# A two-helix minibinder against EngB

The target was the probable GTP-binding protein EngB from Pseudomonadota: MKTKINSREFNDDTFFGNVNFESSASKRSQFPDDNLPEVAMVGRSNAGKSSVLNALFNRRKLAFTSKTPGKTQLLNFFTITDKKKVIGRVVDLPGYGYAKVERKIRENWAPTLNDYILSRKDLKGCFIVMDCRHPLGEFDQMMLDLLQERNIKYHVLLNKTDKLNNAVKLKLKNVVTNKLKTYNTYYSMNGSLSLISASKKIGLREVREKLLNWIFTDTLKK

The starting binder had 63 residues: MSSSSSSERKKRFRRAFNQIIKLVEKIVDKALSSDSGADDEEIDAGFDEVDREFDDLERRMRR

Co-folded model of the target and the binder:
């Protein structure tokens, strides 16, 4: 009914605290089937993806890394709720960085990761979490290739920047931004980036705004 | 066999791109291990080198 949404009204700890675990999936048949908009989060296993999810949603244990091999391949669906109505999802995808050979890299990722990215019609955007010490590694570049096949928008989260001084942060941001521009031009993709620290909760407001823009694409155009 | 020049160009781009990424990683490691400002000139020079290498890569890829 009231579809006019100002992202400032929703960019706070109260709204983002209403993100709750919904389900896990190990295969495509277990994906929710209701066409709600979704925003995914991916990254190498050691990039801090779980810490970013917890910090982004102001929760201590919303997401955690499982050491059980089968559990590290699960997709976790979290609902985003506005006034008791589910309006979208955040999808925690399995970590990557486990590939053996170049031609088998997509096959060595969790099969459900490929199924989700290549088939999910309501995926609106993807956050790629990277450790700022290892930006745009080989597996990150392969994820960008996968997103390109679907022309899915992305936003890079350079995590763990809290111990860098501001001058270094600016130069690192400029260097990585320039590399993303080269990638975007060559592949005609639309990507962007934020510097963050999950542990210090730095840079999260910009990330929350990007998430809201993707979830509320039509209602935020105003 | 028939040439796959587009595939070979992508491989050369990735190799050069990855070399520049390794330079960035070294600079970030230095910055994280440095005492307050002790290595600032070396870190700045490192980023200048990365900028030059990236400009060179862009020029090669425009051909």
């Amino acid at each position: 009914m009231k579809t006019k949404i100002n992202s400032r009204e929703f960019n706070d700890d109260t709204f983002f605290g209403n993100v709750n675990f919904e389900s896990s999936a190990s295969k495509r048949s277990q994906f929710p089937d209701d066409n709600l908009p979704e925003v995914a989060m991916v990254g190498r296993s050691n990039a801090g993806k779980s810490s970013v999810l917890n910090a982004l949603f102001n929760r201590r244990k919303l997401a955690f890394t499982s050491k059980t091999p089968g559990k590290t391949q699960l997709l976790n669906f979290f609902t985003i709720t506005d006034k008791k109505k589910v309006i979208g999802r955040v999808v925690d995808l399995p970590g990557y960085g486990y590939a053996k050979v170049e031609r088998k890299i997509r096959e060595n990722w969790a099969p459900t990761l490929n199924d989700y990215i290549l088939s999910r019609k309501d995926l609106k955007g993807c956050f790629i979490v990277m450790d700022c010490r290892h930006p745009l590694g080989e597996f990150d570049q392969m994820m960008l290739d996968l997103l390109q096949e679907r022309n899915i928008k992305y936003h890079v989260l350079l995590n763990k920047t809290d111990k860098l001084n501001n001058a270094v942060k600016l130069k690192l941001k400029n260097v990585v931004t320039n590399k993303l521009k080269t990638y975007n031009t060559y592949y005609s993709m639309n990507g962007s980036l934020s510097l963050i620290s999950a542990s210090k909760k730095i840079g999260l407001r910009e990330v929350r705004e990007k998430l809201l823009n993707w979830i509320f694409t039509d209602t935020l155009k105003k | 066999m028939s040439s796959s020049s587009s595939s070979e160009r992508k491989k050369r781009f990735r190799r050069a791109f990855n070399q520049i990424i390794k330079l960035v990683e070294k600079i970030v490691d230095k910055a994280l291990s440095s005492d307050s400002g002790a290595d600032d000139e070396e870190i700045d020079a490192g980023f200048d080198e990365v900028d030059r290498e990236f400009d060179d890569l862009e020029r090669r890829m425009r051909r």

The target's site comprised loops around Arg133 and Leu164, a helical stretch bearing Gln141 and Asp145, and a helical face running from Ala167 to Tyr187. The binder laid two helices across it. Every structure and binding effect described here was predicted by computer, not measured. Each design made substitutions in the working design, the best binder up to that point, and was compared with it.

## The target's loops and the adjoining helix

The first design changed leucine 32 to tyrosine, aspartate 40 to asparagine and aspartate 44 to leucine. Leu32 had rested on target Arg133, Lys163 and Leu164, Asp40 had grazed target Asn165, and Asp44 had formed a salt bridge with target Lys171. With these substitutions, the binder was predicted to bind more readily, and it became the working design. Tyr32 added a hydrogen bond to the target's Lys160 backbone, Asn40 bonded to Asn165, and Leu44 covered target Ala167, Val168 and Lys171. Binder Asp48 took over the salt bridge. Any of these could have helped.

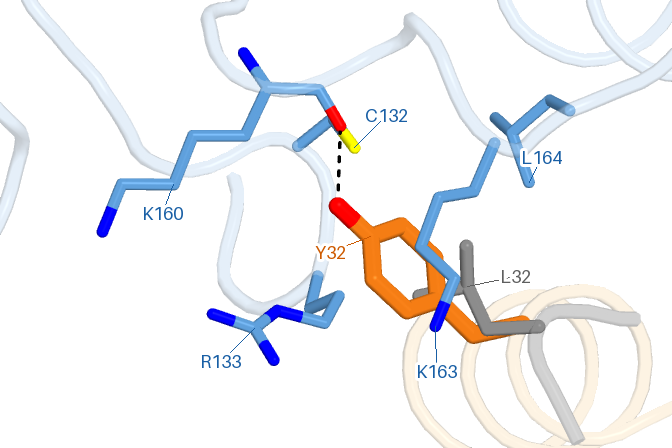
Leucine 32 to tyrosine near target Arg133, Lys160 and Leu164, with the old side chain gray, the new orange and target residues blue. These views use one predicted model apiece and draw its polar contacts as dashes; the text follows the consensus of the predictions, so the two can differ.

Next came valine 28 to glutamine, phenylalanine 47 to isoleucine and glutamate 58 to glutamine. Val28 had touched target Cys132, Arg133 and Leu172; Phe47 had covered target Val168, Lys171, Leu172 and Val175; Glu58 had brushed target Thr182. Per the model, the combination severely impaired recognition. The binder could not be placed reliably, perhaps because two hydrophobic contacts had been disturbed together.

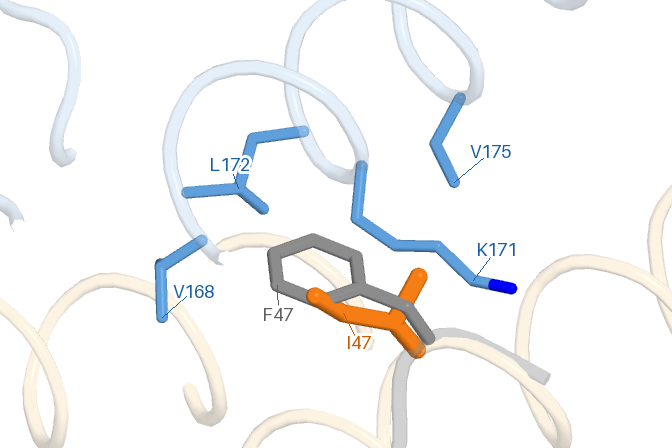
Phenylalanine 47 to isoleucine near target Val168, Lys171, Leu172 and Val175.

Phenylalanine 54 to glutamine replaced a helix 2 ring lying against target Asn178 and Lys179. Its predicted effect was to strengthen binding, and it was carried forward. Gln54 kept both partners, suggesting that an amide suited these polar neighbours better than a hydrophobic ring.

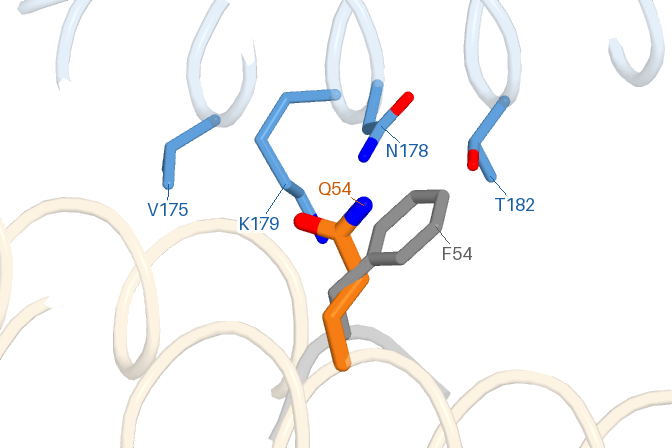
Phenylalanine 54 to glutamine beside target Asn178 and Lys179.

Phenylalanine 47 to glutamine made the same exchange against target Lys171, Leu172 and Val175. This variant was predicted to engage the target far less strongly than the working design did. No dependable binding arrangement emerged. Here the surface was largely hydrophobic, and a smaller, polar side chain probably covered it poorly.

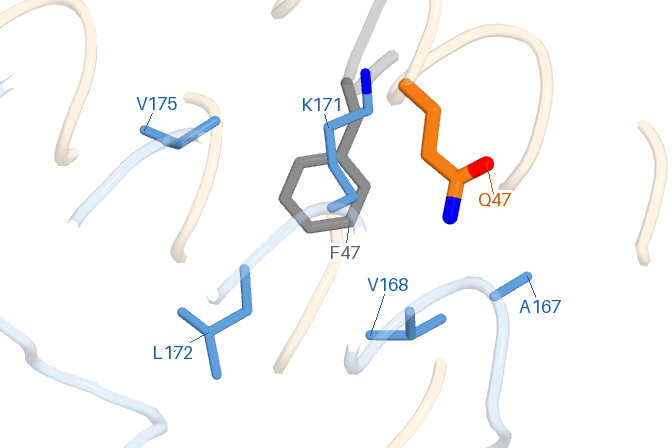
Phenylalanine 47 to glutamine near target Lys171, Leu172 and Val175.

Aspartate 29 to asparagine neutralized a helix 1 residue that had only skimmed target Arg133. The binder was expected to bind about as before, so the working design stayed. Asn29 leaned on Arg133 and hydrogen-bonded to its backbone, and binder Lys10 reached target Tyr187, but the extra contacts brought no clear benefit.

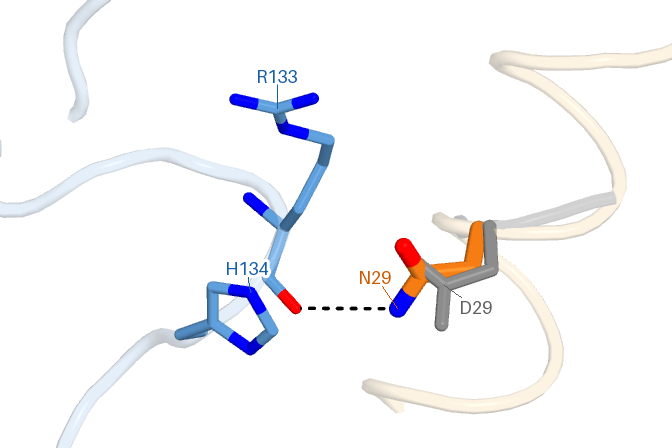
Aspartate 29 to asparagine beside target Arg133 and His134.

## Along helix 2 and across to His134

Another design combined leucine 44 to alanine, phenylalanine 47 to leucine and glutamine 54 to phenylalanine. The old residues had spanned the target helix: Leu44 on Ala167 and Val168, Phe47 on Lys171, Leu172 and Val175, and Gln54 on Asn178 and Lys179. According to the model, recognition suffered greatly. Ala44 had no lasting partner, Leu47 kept only Lys171, and Phe54 only Lys179. Binder Tyr32 also lost its hydrogen bond. Thinner hydrophobic coverage was a plausible cause, though blame could not be assigned.

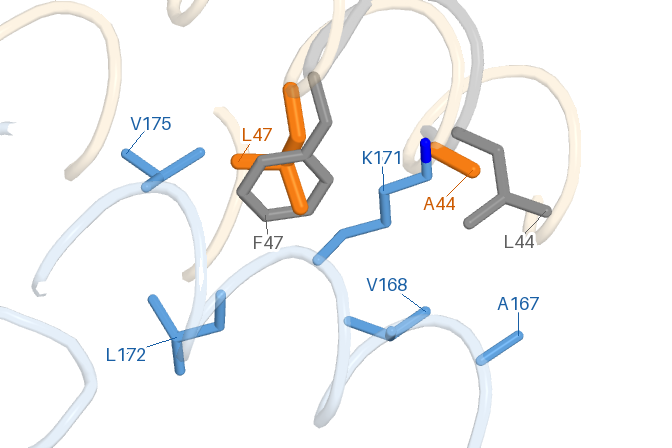
Phenylalanine 47 to leucine and leucine 44 to alanine near target Ala167, Val168, Lys171 and Val175.

Phenylalanine 47 to tyrosine added a hydroxyl to the ring that sat on target Lys171, Leu172 and Val175. Its computed effect was to weaken binding sharply, and the binder's position became uncertain. An aromatic ring was evidently not enough; the hydroxyl may have been crowded or buried without a partner.

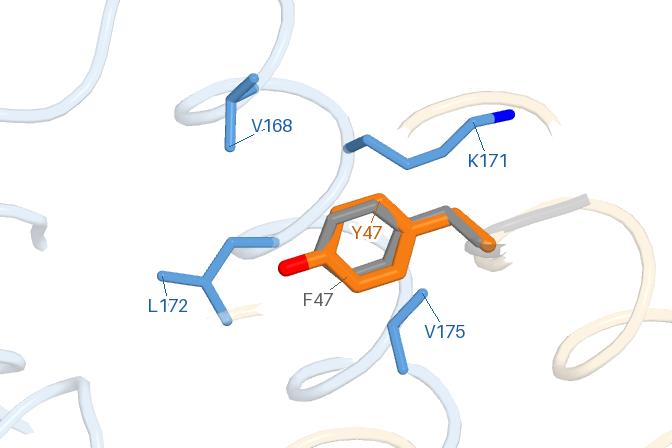
Phenylalanine 47 to tyrosine near target Lys171, Leu172 and Val175.

Glutamate 25 to aspartate, leucine 44 to alanine and aspartate 51 to serine came together. Glu25 had lain against target His134, Leu44 against target Ala167 and Val168, and Asp51 loosely beside target Val175 and Asn178. This variant engaged the target less strongly in the prediction and was dropped. Asp25 only grazed the His134 loop, Ala44 and Ser51 held no stable contacts, and binder Val28 left target Leu172. A few contacts formed elsewhere, but the shorter side chains apparently lacked reach.

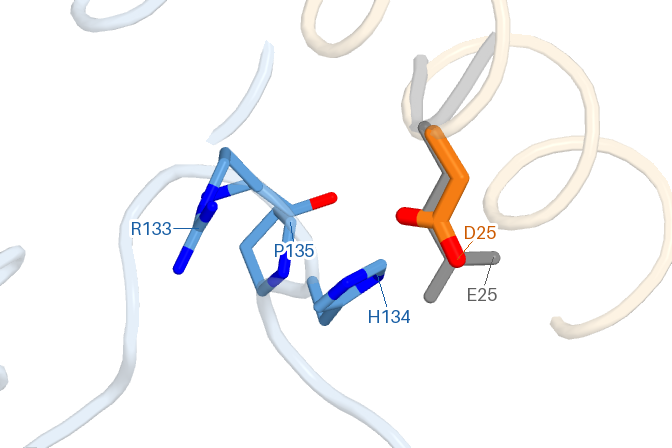
Glutamate 25 to aspartate beside target Arg133, His134 and Pro135.

## The ends of helix 1 and the facing helix

The next design made lysine 10 to tyrosine, tyrosine 32 to phenylalanine and aspartate 51 to serine. Lys10 had rested on target Tyr186, Tyr32 had touched the target loops and bonded to Lys160, and Asp51 had been marginal. The binder was now predicted to bind more readily, and all three substitutions were kept. Tyr10 hydrogen-bonded to target Asp145, while Ser51 brushed target Val175. Phe32 gave up the Lys160 bond but added target Cys132 to its packing, suggesting that the hydroxyl had been dispensable.

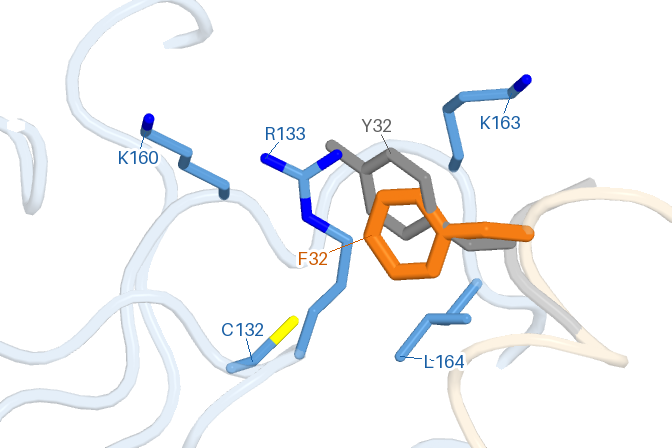
Tyrosine 32 to phenylalanine among target Cys132, Arg133, Lys160, Lys163 and Leu164.

Phenylalanine 47 to leucine was then tried alone, again removing the ring from target Lys171, Leu172 and Val175. Per the model, it badly impaired recognition. Leu47 reached only Lys171, and small gains elsewhere did not compensate. Being hydrophobic seemed insufficient without the ring's size and shape, and this substitution could have explained much of the earlier combination's decline.

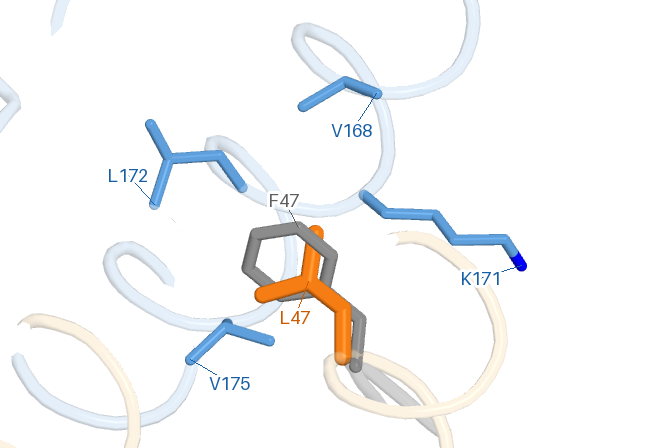
Phenylalanine 47 to leucine near target Lys171, Leu172 and Val175.

Tyrosine 10 to glutamate, isoleucine 21 to threonine and phenylalanine 32 to methionine followed. Tyr10 had bonded to target Asp145, Ile21 had touched target Leu136, and Phe32 had nestled between the target loops. Their predicted effect was to strengthen binding, giving a new working design. Glu10 hydrogen-bonded to target Tyr187 and Thr21 to target Lys179, while Met32 retained Arg133 and Leu164. The binder's Phe17 backbone also bonded to Lys179. Better polar pairing may have helped, although no substitution was isolated.

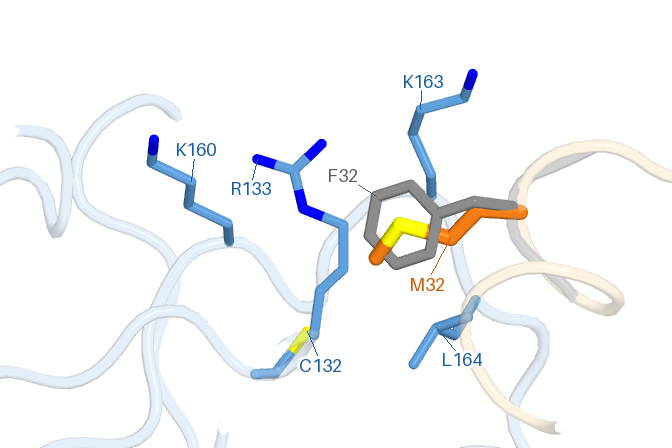
Phenylalanine 32 to methionine near target Arg133, Lys163 and Leu164.

Leucine 44 to alanine, by itself, trimmed the side chain covering target Ala167, Val168 and Lys171. The variant was predicted to engage the target about as strongly as the working design, and was not adopted. Ala44 lost those contacts, and the binder's Asn40 hydrogen bond and Asp48 salt bridge vanished too. Binder Ala31 and Met61 found target Val168 and Thr185, respectively, perhaps compensating. This shifted suspicion for the earlier decline with Asp25 toward that residue.

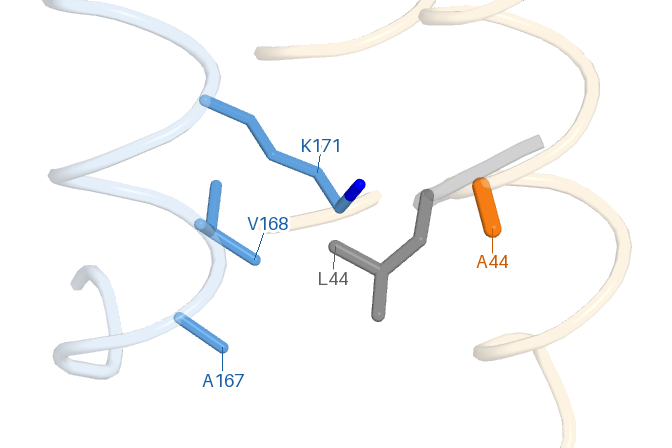
Leucine 44 to alanine beside target Ala167, Val168 and Lys171.

## Around Lys179, Tyr187 and the margins

Methionine 1 to arginine accompanied phenylalanine 17 to histidine and glutamine 54 to arginine. Met1 had no regular partner, Phe17 had sat among target Leu136, Gln141, Lys179 and Tyr183, and Gln54 had touched Lys179. So altered, the binder was expected to bind far less readily. Arg1 stayed free, His17 retained only Lys179, with an added hydrogen bond, and Arg54 reached target Asn178 and Thr182. Lost ring packing, or positive charge near Lys179, may have outweighed the new bonds.

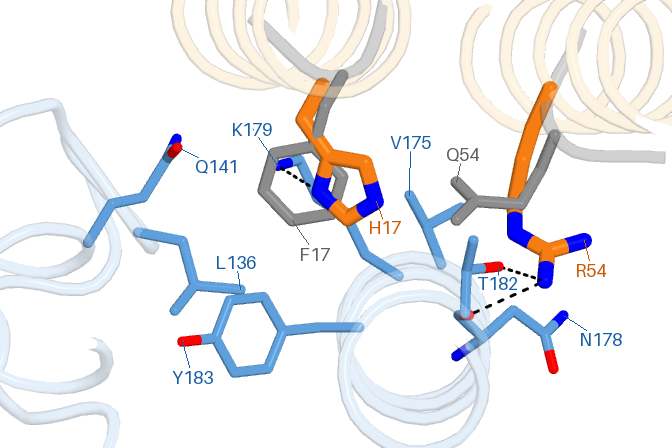
Phenylalanine 17 to histidine and glutamine 54 to arginine near target Leu136, Lys179, Thr182 and Tyr183.

Arginine 14 to methionine came with threonine 21 to glutamate and leucine 44 to tryptophan. Arg14 had paired with target Asp145 and Tyr187, Thr21 with target Lys179, and Leu44 had covered target Ala167, Val168 and Lys171. In the model, recognition deteriorated sharply. Met14 and Glu21 made only glancing contacts, Trp44 missed Val168, and binder Glu10 and Phe13 lost their packing on Tyr187. The broken salt bridge was a likely contributor, but was not tested separately.

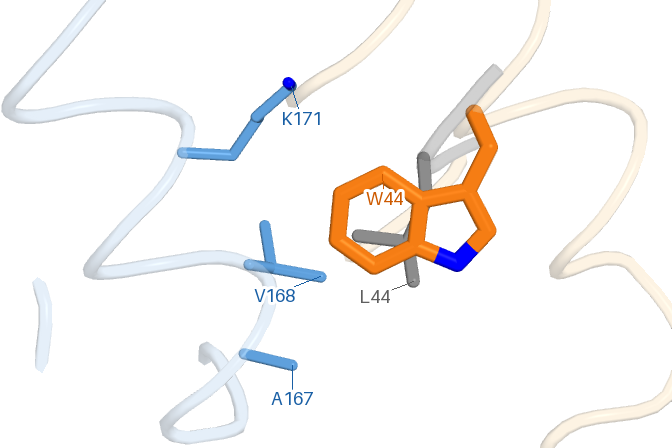
Leucine 44 to tryptophan beside target Ala167, Val168 and Lys171.

Aspartate 29 to glutamate was combined with aspartate 55 to glutamine and glutamate 58 to histidine. Asp29 had grazed target Arg133, Asp55 had no consistent contact, and Glu58 had hydrogen-bonded to target Thr182. The predicted effect was to leave binding much as it was, and the working design stood. Glu29 and Gln55 held no partners, and His58 merely brushed Thr182, suggesting that these positions were peripheral.

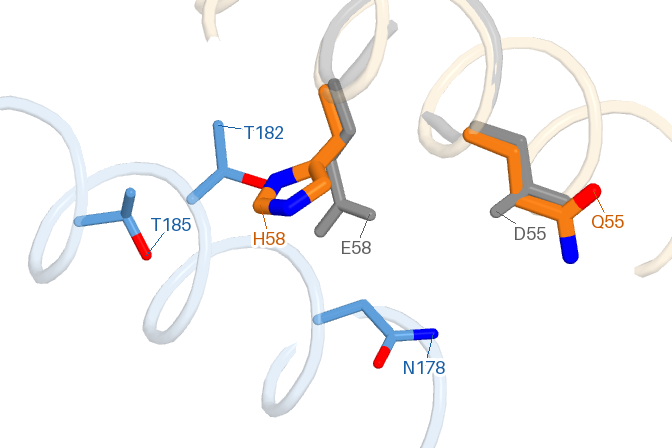
Glutamate 58 to histidine and aspartate 55 to glutamine near target Asn178, Thr182 and Thr185.

## What the site asked of a binder

The best design carried Glu10, Thr21, Met32, Asn40, Leu44, Ser51 and Gln54, and was predicted to bind far better than the start, with a confidently modelled interface: MSSSSSSEREKRFRRAFNQITKLVEKIVDKAMSSDSGADNEEILAGFDEVSREQDDLERRMRR

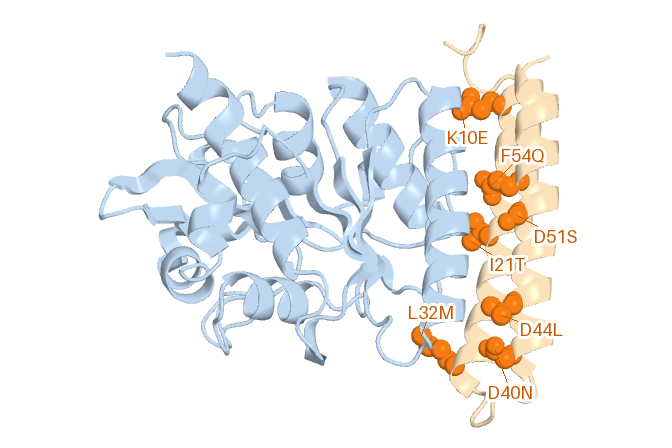
The final complex, with the target pale blue, the binder pale orange and side chains differing from the start as orange spheres.

Above all, the predictions favored phenylalanine at binder position 47, over target Val168, Lys171, Leu172 and Val175. Leucine, glutamine and tyrosine each fared far worse there. At position 54, beside target Lys179, they preferred polar glutamine to phenylalanine.

Evidence from combined substitutions, and so less certain, favored keeping binder Phe17 against target Leu136 and Tyr183, Arg14 paired with target Asp145, Val28 on target Leu172, and Glu25 long enough to reach target His134. It also supported hydrogen-bonding residues at positions 10 and 21 and hydrophobic packing at 32. Positions 29, 55 and 58 appeared tolerant, and 44 accepted alanine. The main thing to avoid was giving up well-fitted ring packing, which added hydrogen bonds did not appear to repay.